The binder covers a largely helical patch on a bacterial sterol-binding protein, where methionines and a phenylalanine lie among threonines, serines and a few charged residues.

Target sequence: MSLEDLQQKLAMKARTSPPLGKTVKFDLGADGALRIEGQTVLVDAGAPADTTITMTRVNFEKLLAGDLDPTLAFMTGKLKVAGDMGVAMKLSSLLED

Starting minibinder, 81 residues: SSEEAKKLLEKYREIMAKYIKILQRFLKEGKKPSPESLEELKRAKEELEKHRNELIKKGVIVEESFDLLLKEGEKEIKEAQ

This is the structural model for those sequences.
């Protein structure tokens, strides 16, 4: 999936969830980054975020499709968190919907 | 032994996964969590800390990201009291 396709899928989830109150970045490495601000998803241009979640694009696709459990991904190193862990926990919980 | 340390680490990861789920449920309750969910979080954190101490006694290095989860639970408990 393109970064733009992933942006749209993430935006659908963000619109149906309560705002996080903080900024979250999904860092996909060479494949780019997406940023959640409130209920809006943007392509990230390298700005800092309250929480950065690092994972491969393939694993991010699985996460959005519901094919990868966020807790398991974290425990197996497929997902790494930097910054505010509480925000990451809230986001992970909402993505499981 | 190396085998004993490996088994202890696997046990710790299982307890960590349980702790994560309890913390997630606690956070979903928002600003006024029930006394039951607060007590559940406290007990899960205590169990996790006990197993972390066992790993430390055996000289096993615990990942920094797992300690961030412990710190998050401490913060949430303090804010709820």
């Amino acid at each position: 999936m393109s970064l733009e396709d992933l942006q749209q899928k993430l935006a659908m989830k963000a619109r149906t969830s309560p705002p996080l109150g903080k900024t979250v970045k999904f860092d996909l490495g060479a494949d780019g980054a997406l940023r959640i601000e409130g209920q809006t998803v943007l392509v990230d241009a390298g700005a800092p975020a309250d929480t950065t979640i690092t994972m491969t694009r393939v694993n991010f696709e699985k996460l959005l499709a519901g094919d990868l459990d966020p807790t398991l991904a974290f425990m197996t190193g497929k997902l790494k968190v930097a910054g505010d862990m509480g925000v990451a926990m809230k986001l992970s919980s909402l993505l499981e919907d | 032994s190396s085998e004993e340390a490996k088994k202890l680490l696997e046990k710790y990861r299982e307890i960590m996964a349980k702790y994560i789920k309890i913390l997630q449920r606690f956070l979903k309750e928002g600003k006024k969590p029930s006394p039951e969910s607060l007590e559940e979080l406290k007990r899960a954190k205590e169990e996790l800390e006990k197993h972390r101490n066992e790993l430390i006694k055996k000289g096993v290095i615990v990942e920094e990201s797992f300690d961030l989860l412990l710190k998050e639970g401490e913060k949430e408990i303090k804010e709820a009291q």

At the start, the binder's first helix lies across target Thr71, Phe74, Met75 and Met89, while its third helix also reaches target Met85 and Gly86. Every structure and outcome here is a prediction about the interface, untested by experiment. Each design is made from the best so far, the incumbent, and compared with it.

What does V62T do to a binder loop valine that has no regular contact with the target?

Result: The calculation strongly disfavors it and can no longer place the binder reliably. Threonine swaps a methyl for a hydroxyl, which may unsettle the loop in this setting, but the contacts offer no explanation.

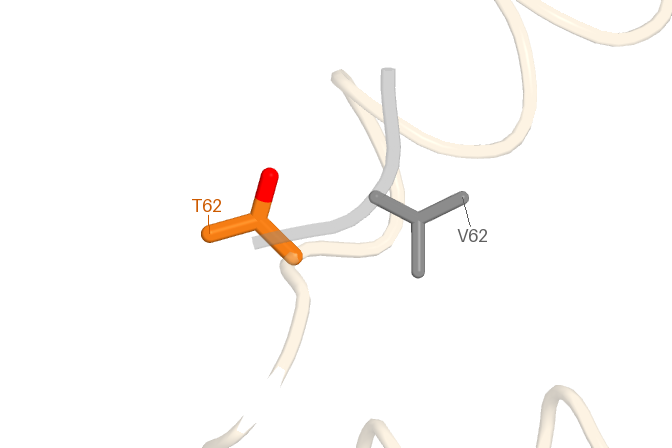
V62T is shown with the old side chain in gray and the new in orange; target residues, blue in other close-ups, are too distant to appear. In every panel, a dashed line is a polar contact in that particular model; the discussion ignores those that don't recur across predictions.

Binder Met16, in the first helix, rests against target Met75. How does M16E fare?

Result: It is heavily disfavored, and no dependable binding mode emerges. Glutamate probably pays to shed water beside the target's methionine, with no positive partner to compensate.

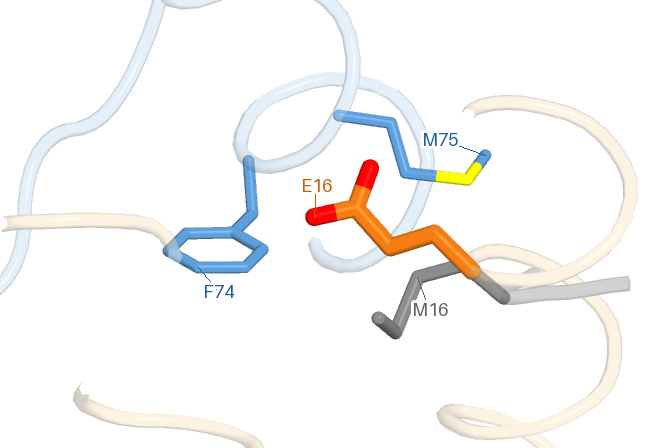
M16E is shown beside target Phe74 and Met75.

What about M16D/A17V/L69F? Binder Met16 meets target Met75, binder Ala17 grazes target Thr71 and Met75, and binder Leu69, in the third helix, sits against target Phe74, Met85 and Met89.

Result: The design is disfavored by a wide margin, its placement uncertain. A negative charge at position 16 is again a plausible cause, though the larger side chains at 17 and 69 could contribute.

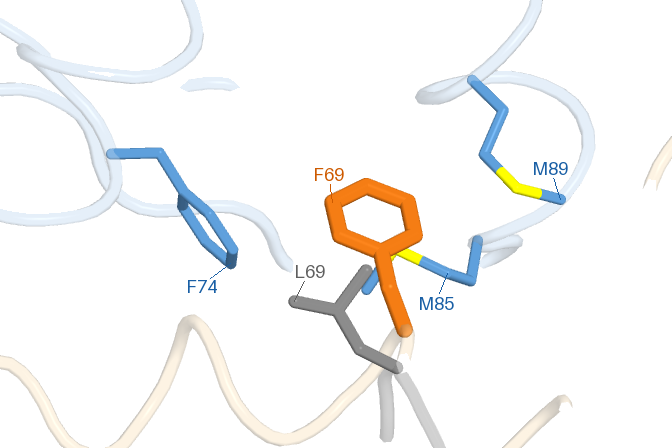
L69F is shown with target Phe74, Met85 and Met89.

Binder Glu72 touches target Met85 and Gly86, hydrogen-bonds to that glycine's backbone, and lies near the similarly charged target Asp84. What follows from E72F?

Result: The calculation has no clear preference, so the incumbent stays. Phenylalanine still touches target Met85 and Gly86. Relief from charge repulsion may roughly offset the lost hydrogen bond.

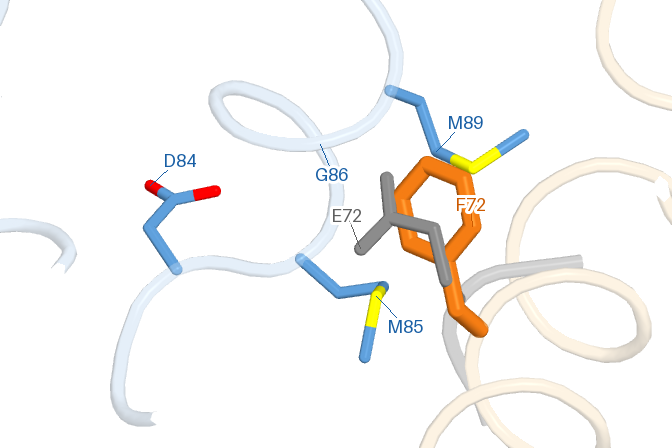
E72F is shown with target Asp84, Met85, Gly86 and Met89.

How does I20M/L23W/L68I compare? Binder Ile20 contacts target Thr71, Phe74, Met75 and Met89, while binder Leu23 and Leu68 touch target Met89 and Met85, respectively.

Result: It is disfavored, and the complex cannot be modelled with confidence. All the replacements are hydrophobic, which suggests that shape matters too, but no single edit can be blamed.

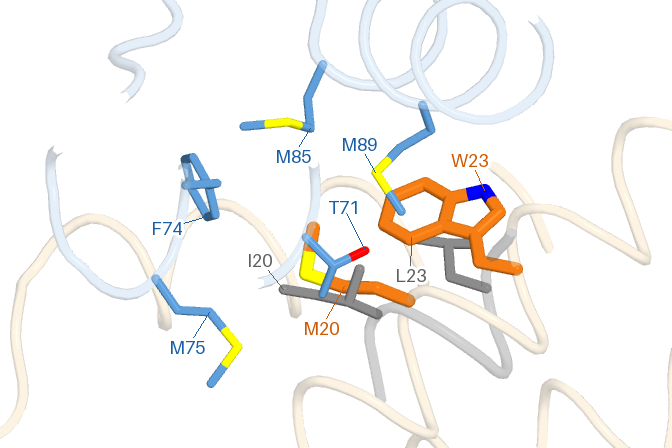
I20M and L23W are shown with target Thr71, Phe74, Met75, Met85 and Met89.

Binder Asn53 sits in the second helix, making no lasting contact with the target. What happens with N53D?

Result: The calculation strongly favors it, and it becomes the incumbent. Asp53 does not engage the target either, yet the binder shifts. Its loop residue Ile61 now meets target Met75, and its Val62 touches target Thr76 and forms a hydrogen bond with target Met75, backbone to backbone. Binder Arg13 leaves target Met75, and binder Ile20 and Phe66 leave target Phe74. The newly engaged loop may account for the gain, but the contacts do not show how the edit brings it about.

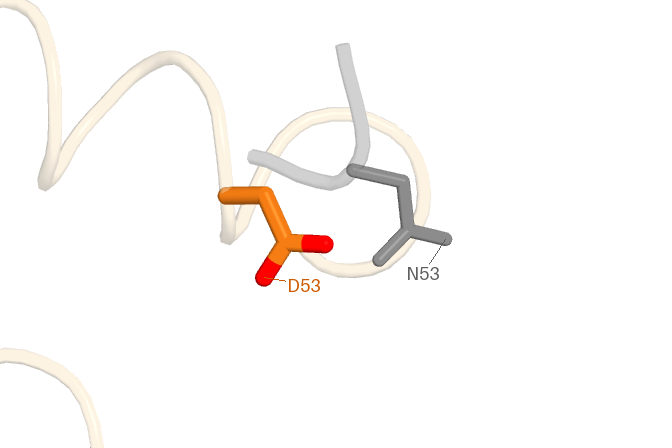
N53D is shown with no target residue near enough to draw.

What comes of M16L/L70I/G73M, when binder Met16 leans on target Met75 and binder Leu70 and Gly73 have no consistent partner?

Result: It is neither favored nor disfavored, and the edits are not kept. Binder Leu16 still reaches target Met75, and the other new residues stay out of the interface. Binder Leu69 loses target Phe74, while binder Glu72 moves away from target Asp84. Position 16 seems to accept another nonpolar side chain.

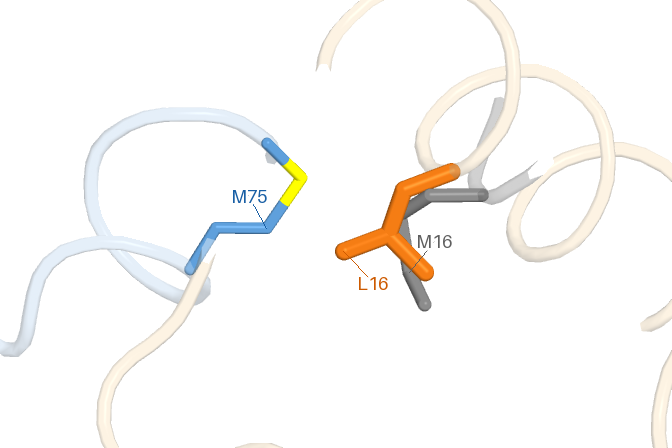
M16L is shown beside target Met75.

In the incumbent, binder Gln24 touches target Met89, binder Val62 holds the loop against target Met75 and Thr76, and binder Glu64 just reaches target Lys80. Where does Q24E/V62I/E64R lead?

Result: It is sharply disfavored, leaving no trustworthy arrangement. An acid beside target Met89 and an arginine facing target Lys80 are both plausible costs, and neither can be separated from the added bulk in the loop.

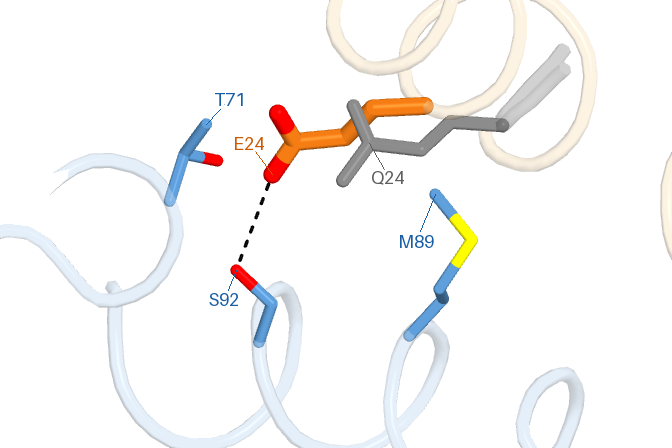
Q24E is shown with target Thr71, Met89 and Ser92.

What does S65K/E72R/K75L do to the third helix? Binder Ser65 touches target Phe74 and hydrogen-bonds to its backbone, binder Glu72 lies against target Met85 near Asp84, and binder Lys75 brushes that same aspartate.

Result: The calculation disfavors it heavily and finds no convincing pose. Arginine might be expected to suit the nearby aspartate, but a long lysine may not fit where the small serine sits, outweighing any such benefit.

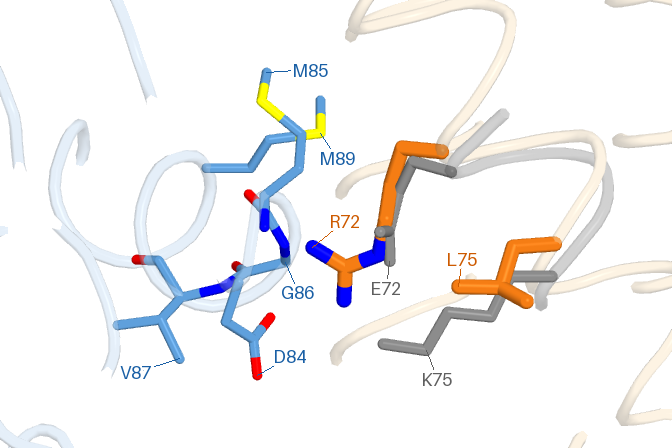
E72R and K75L are shown with target Asp84, Met85, Gly86, Val87 and Met89.

Binder Leu23 and Leu27 both rest on target Met89, and binder Val60, in the loop, skims target Met75. How does L23M/L27I/V60L turn out?

Result: This design is disfavored. Binder Met23 and Ile27 keep target Met89, the isoleucine adds target Lys90, and binder Leu60 lightly touches target Met75 and Thr76. Elsewhere, binder Leu9 gains target Leu72, and binder Arg13 gains target Thr71 and a salt bridge to target Asp69. However, binder Ile20 loses target Thr71 and Met75, and binder Val62 loses target Thr76. Those central contacts may be worth more than the new ones.

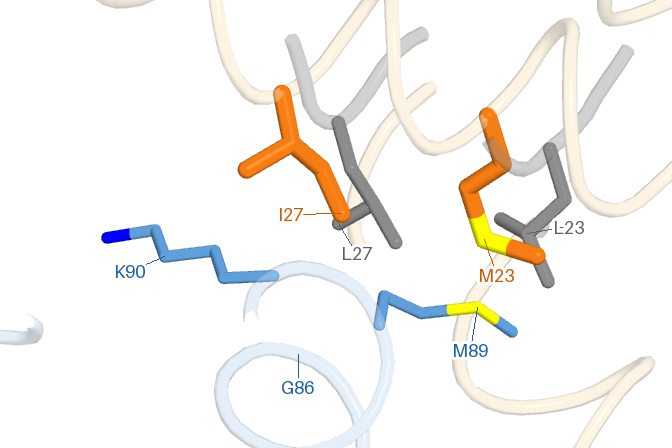
L27I and L23M are shown with target Gly86, Met89 and Lys90.

What of R13K/A17L/V62T? Binder Arg13 and Ala17 now have no regular target contact, while binder Val62 touches target Thr76 and shares a backbone hydrogen bond with target Met75.

Result: It is favored by the calculation, and all three edits join N53D in the new incumbent. Binder Leu17 reaches target Met75, Thr62 preserves the binder loop's contacts, and binder Lys13 stays free. Binder Gln24 gains a hydrogen bond to the backbone of target Met89, and binder Leu27 and Leu69 pick up target Gly86 and Met85, respectively. Fuller burial of target Met75 is a plausible reason, though A17L is not tested alone. V62T, so costly in the starting design, apparently depends on its surroundings.

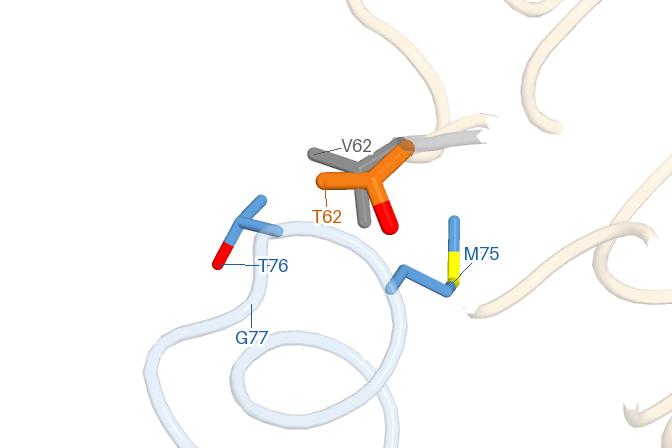
V62T is shown with target Met75, Thr76 and Gly77.

Binder Leu17 covers target Met75, while binder Gln24 and Ser65 touch target Met89 and Phe74, respectively, and hydrogen-bond to their backbones. What is the effect of L17N/Q24E/S65V?

Result: The design is strongly disfavored, with no settled position on the target. Asparagine offers less nonpolar surface, and neither a charged glutamate nor valine can donate a side-chain hydrogen bond. Any of these changes could be responsible.

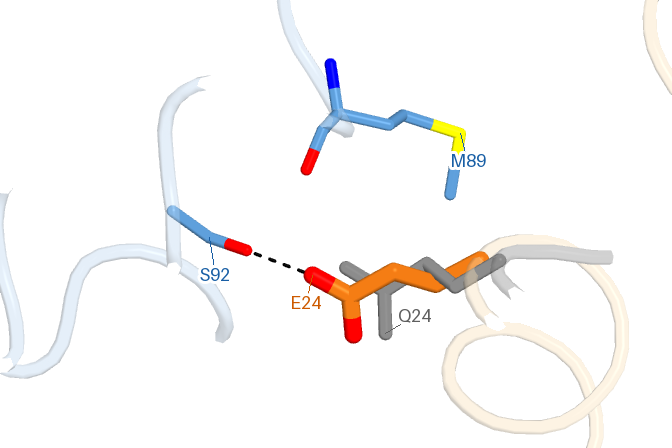
Q24E is shown beside target Met89 and Ser92.

How does L27Q/E64R/L68Q fare, given that binder Leu27 contacts target Gly86 and Met89, binder Glu64 forms a salt bridge with target Lys80, and binder Leu68 meets target Phe74?

Result: By a large margin, the calculation disfavors it, and the binding geometry is unresolved. The likely costs are polar amides against nonpolar surface and a salt bridge turned into repulsion.

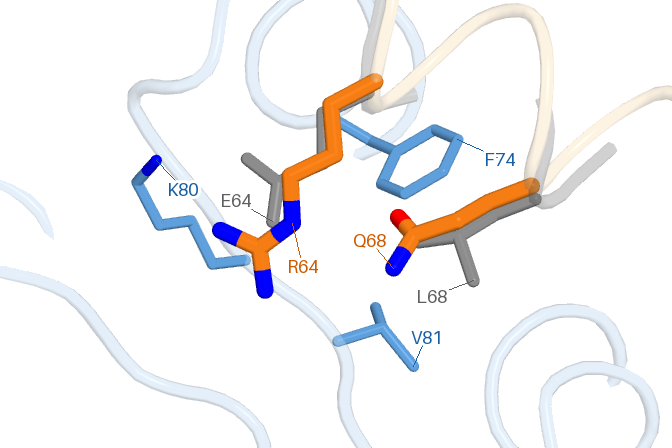
L68Q and E64R are shown with target Phe74, Lys80 and Val81.

Binder Glu64 pairs with target Lys80, binder Ser65 bonds to the backbone of target Phe74, and binder Leu69 spans target Phe74, Met85 and Met89. What happens with E64Q/S65G/L69S?

Result: It is greatly disfavored and yields no reliable complex. The edits remove a charge, a hydroxyl and a hydrophobic anchor together, and glycine may also loosen the helix, so the cause could be shared.

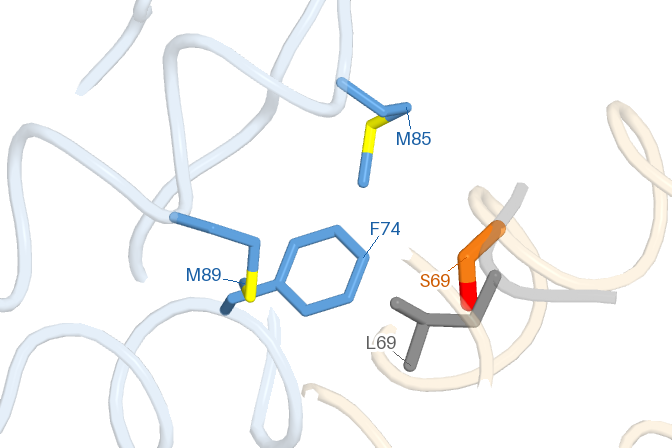
L69S is shown with target Phe74, Met85 and Met89.

What does L23Y/L27F/E72Q bring? Binder Leu23 and Leu27 flank target Met89, the latter leucine also touching target Gly86, and binder Glu72 lies on target Met85 and Gly86 near Asp84.

Result: The calculation strongly disfavors it, leaving the binder's placement in doubt. Since losing the charge at position 72 makes little difference in E72F, crowding by the aromatic rings is the likelier explanation.

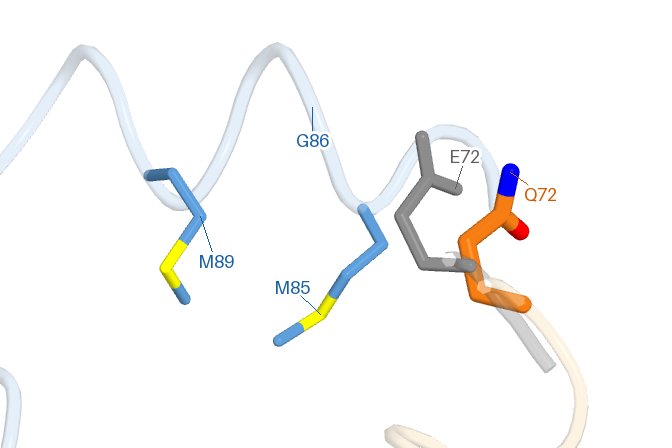
E72Q is shown with target Met85, Gly86 and Met89.

Binder Ile20 sits against target Thr71 and Met75. What follows when I20V shortens it by a carbon?

Result: The calculation rates it about level with the incumbent, which stays. Binder Val20 keeps target Thr71 but loses target Met75, perhaps at little cost because other binder residues still surround that methionine.

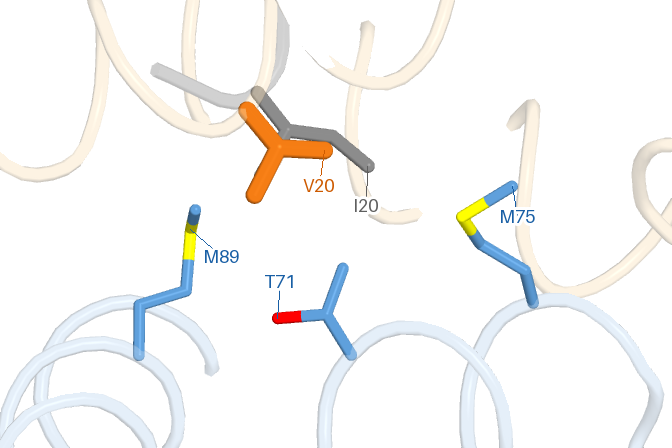
I20V is shown with target Thr71, Met75 and Met89.

The best design overall carries R13K/A17L/N53D/V62T. It is strongly favored over the start, and its interface is predicted with confidence.

Final sequence: SSEEAKKLLEKYKEIMLKYIKILQRFLKEGKKPSPESLEELKRAKEELEKHRDELIKKGVITEESFDLLLKEGEKEIKEAQ

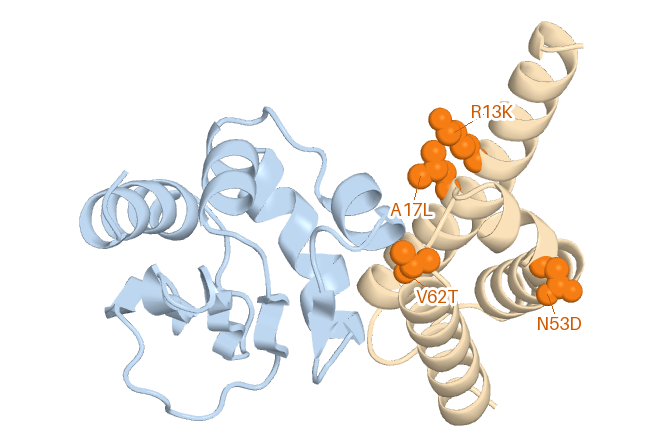
The final complex is shown with the target in pale blue, the binder in pale orange, and the side chains that differ from the start as orange spheres.

What, then, does this target want? The predictions favor medium-sized aliphatic side chains over its nonpolar patch. Binder Met16, Leu17, Ile20 and Ile61 surround target Met75; binder Leu23 and Leu27 cover target Met89; and binder Leu68 and Leu69 meet target Phe74, with the latter leucine extending to target Met85 and Met89. Leucine at binder position 16, valine at 20 and phenylalanine at 72 are tolerated where tried, without gain.

Around this core, the favored design hydrogen-bonds to the target's backbone through the side chains of its Gln24 and Ser65 and the backbone of its Thr62, and pairs its Glu64 with target Lys80. The predictions argue against an acid at binder position 16. Less certainly, because the edits come in groups, they also argue against an acid at 24, arginine at 64, replacing the serine at 65, aromatic rings at 23 and 27, and polar substitutes for the interface leucines. They favor aspartate at 53, outside the interface, and accept threonine at 62 in a design whose loop is engaged, so each edit is best judged in the design that will carry it.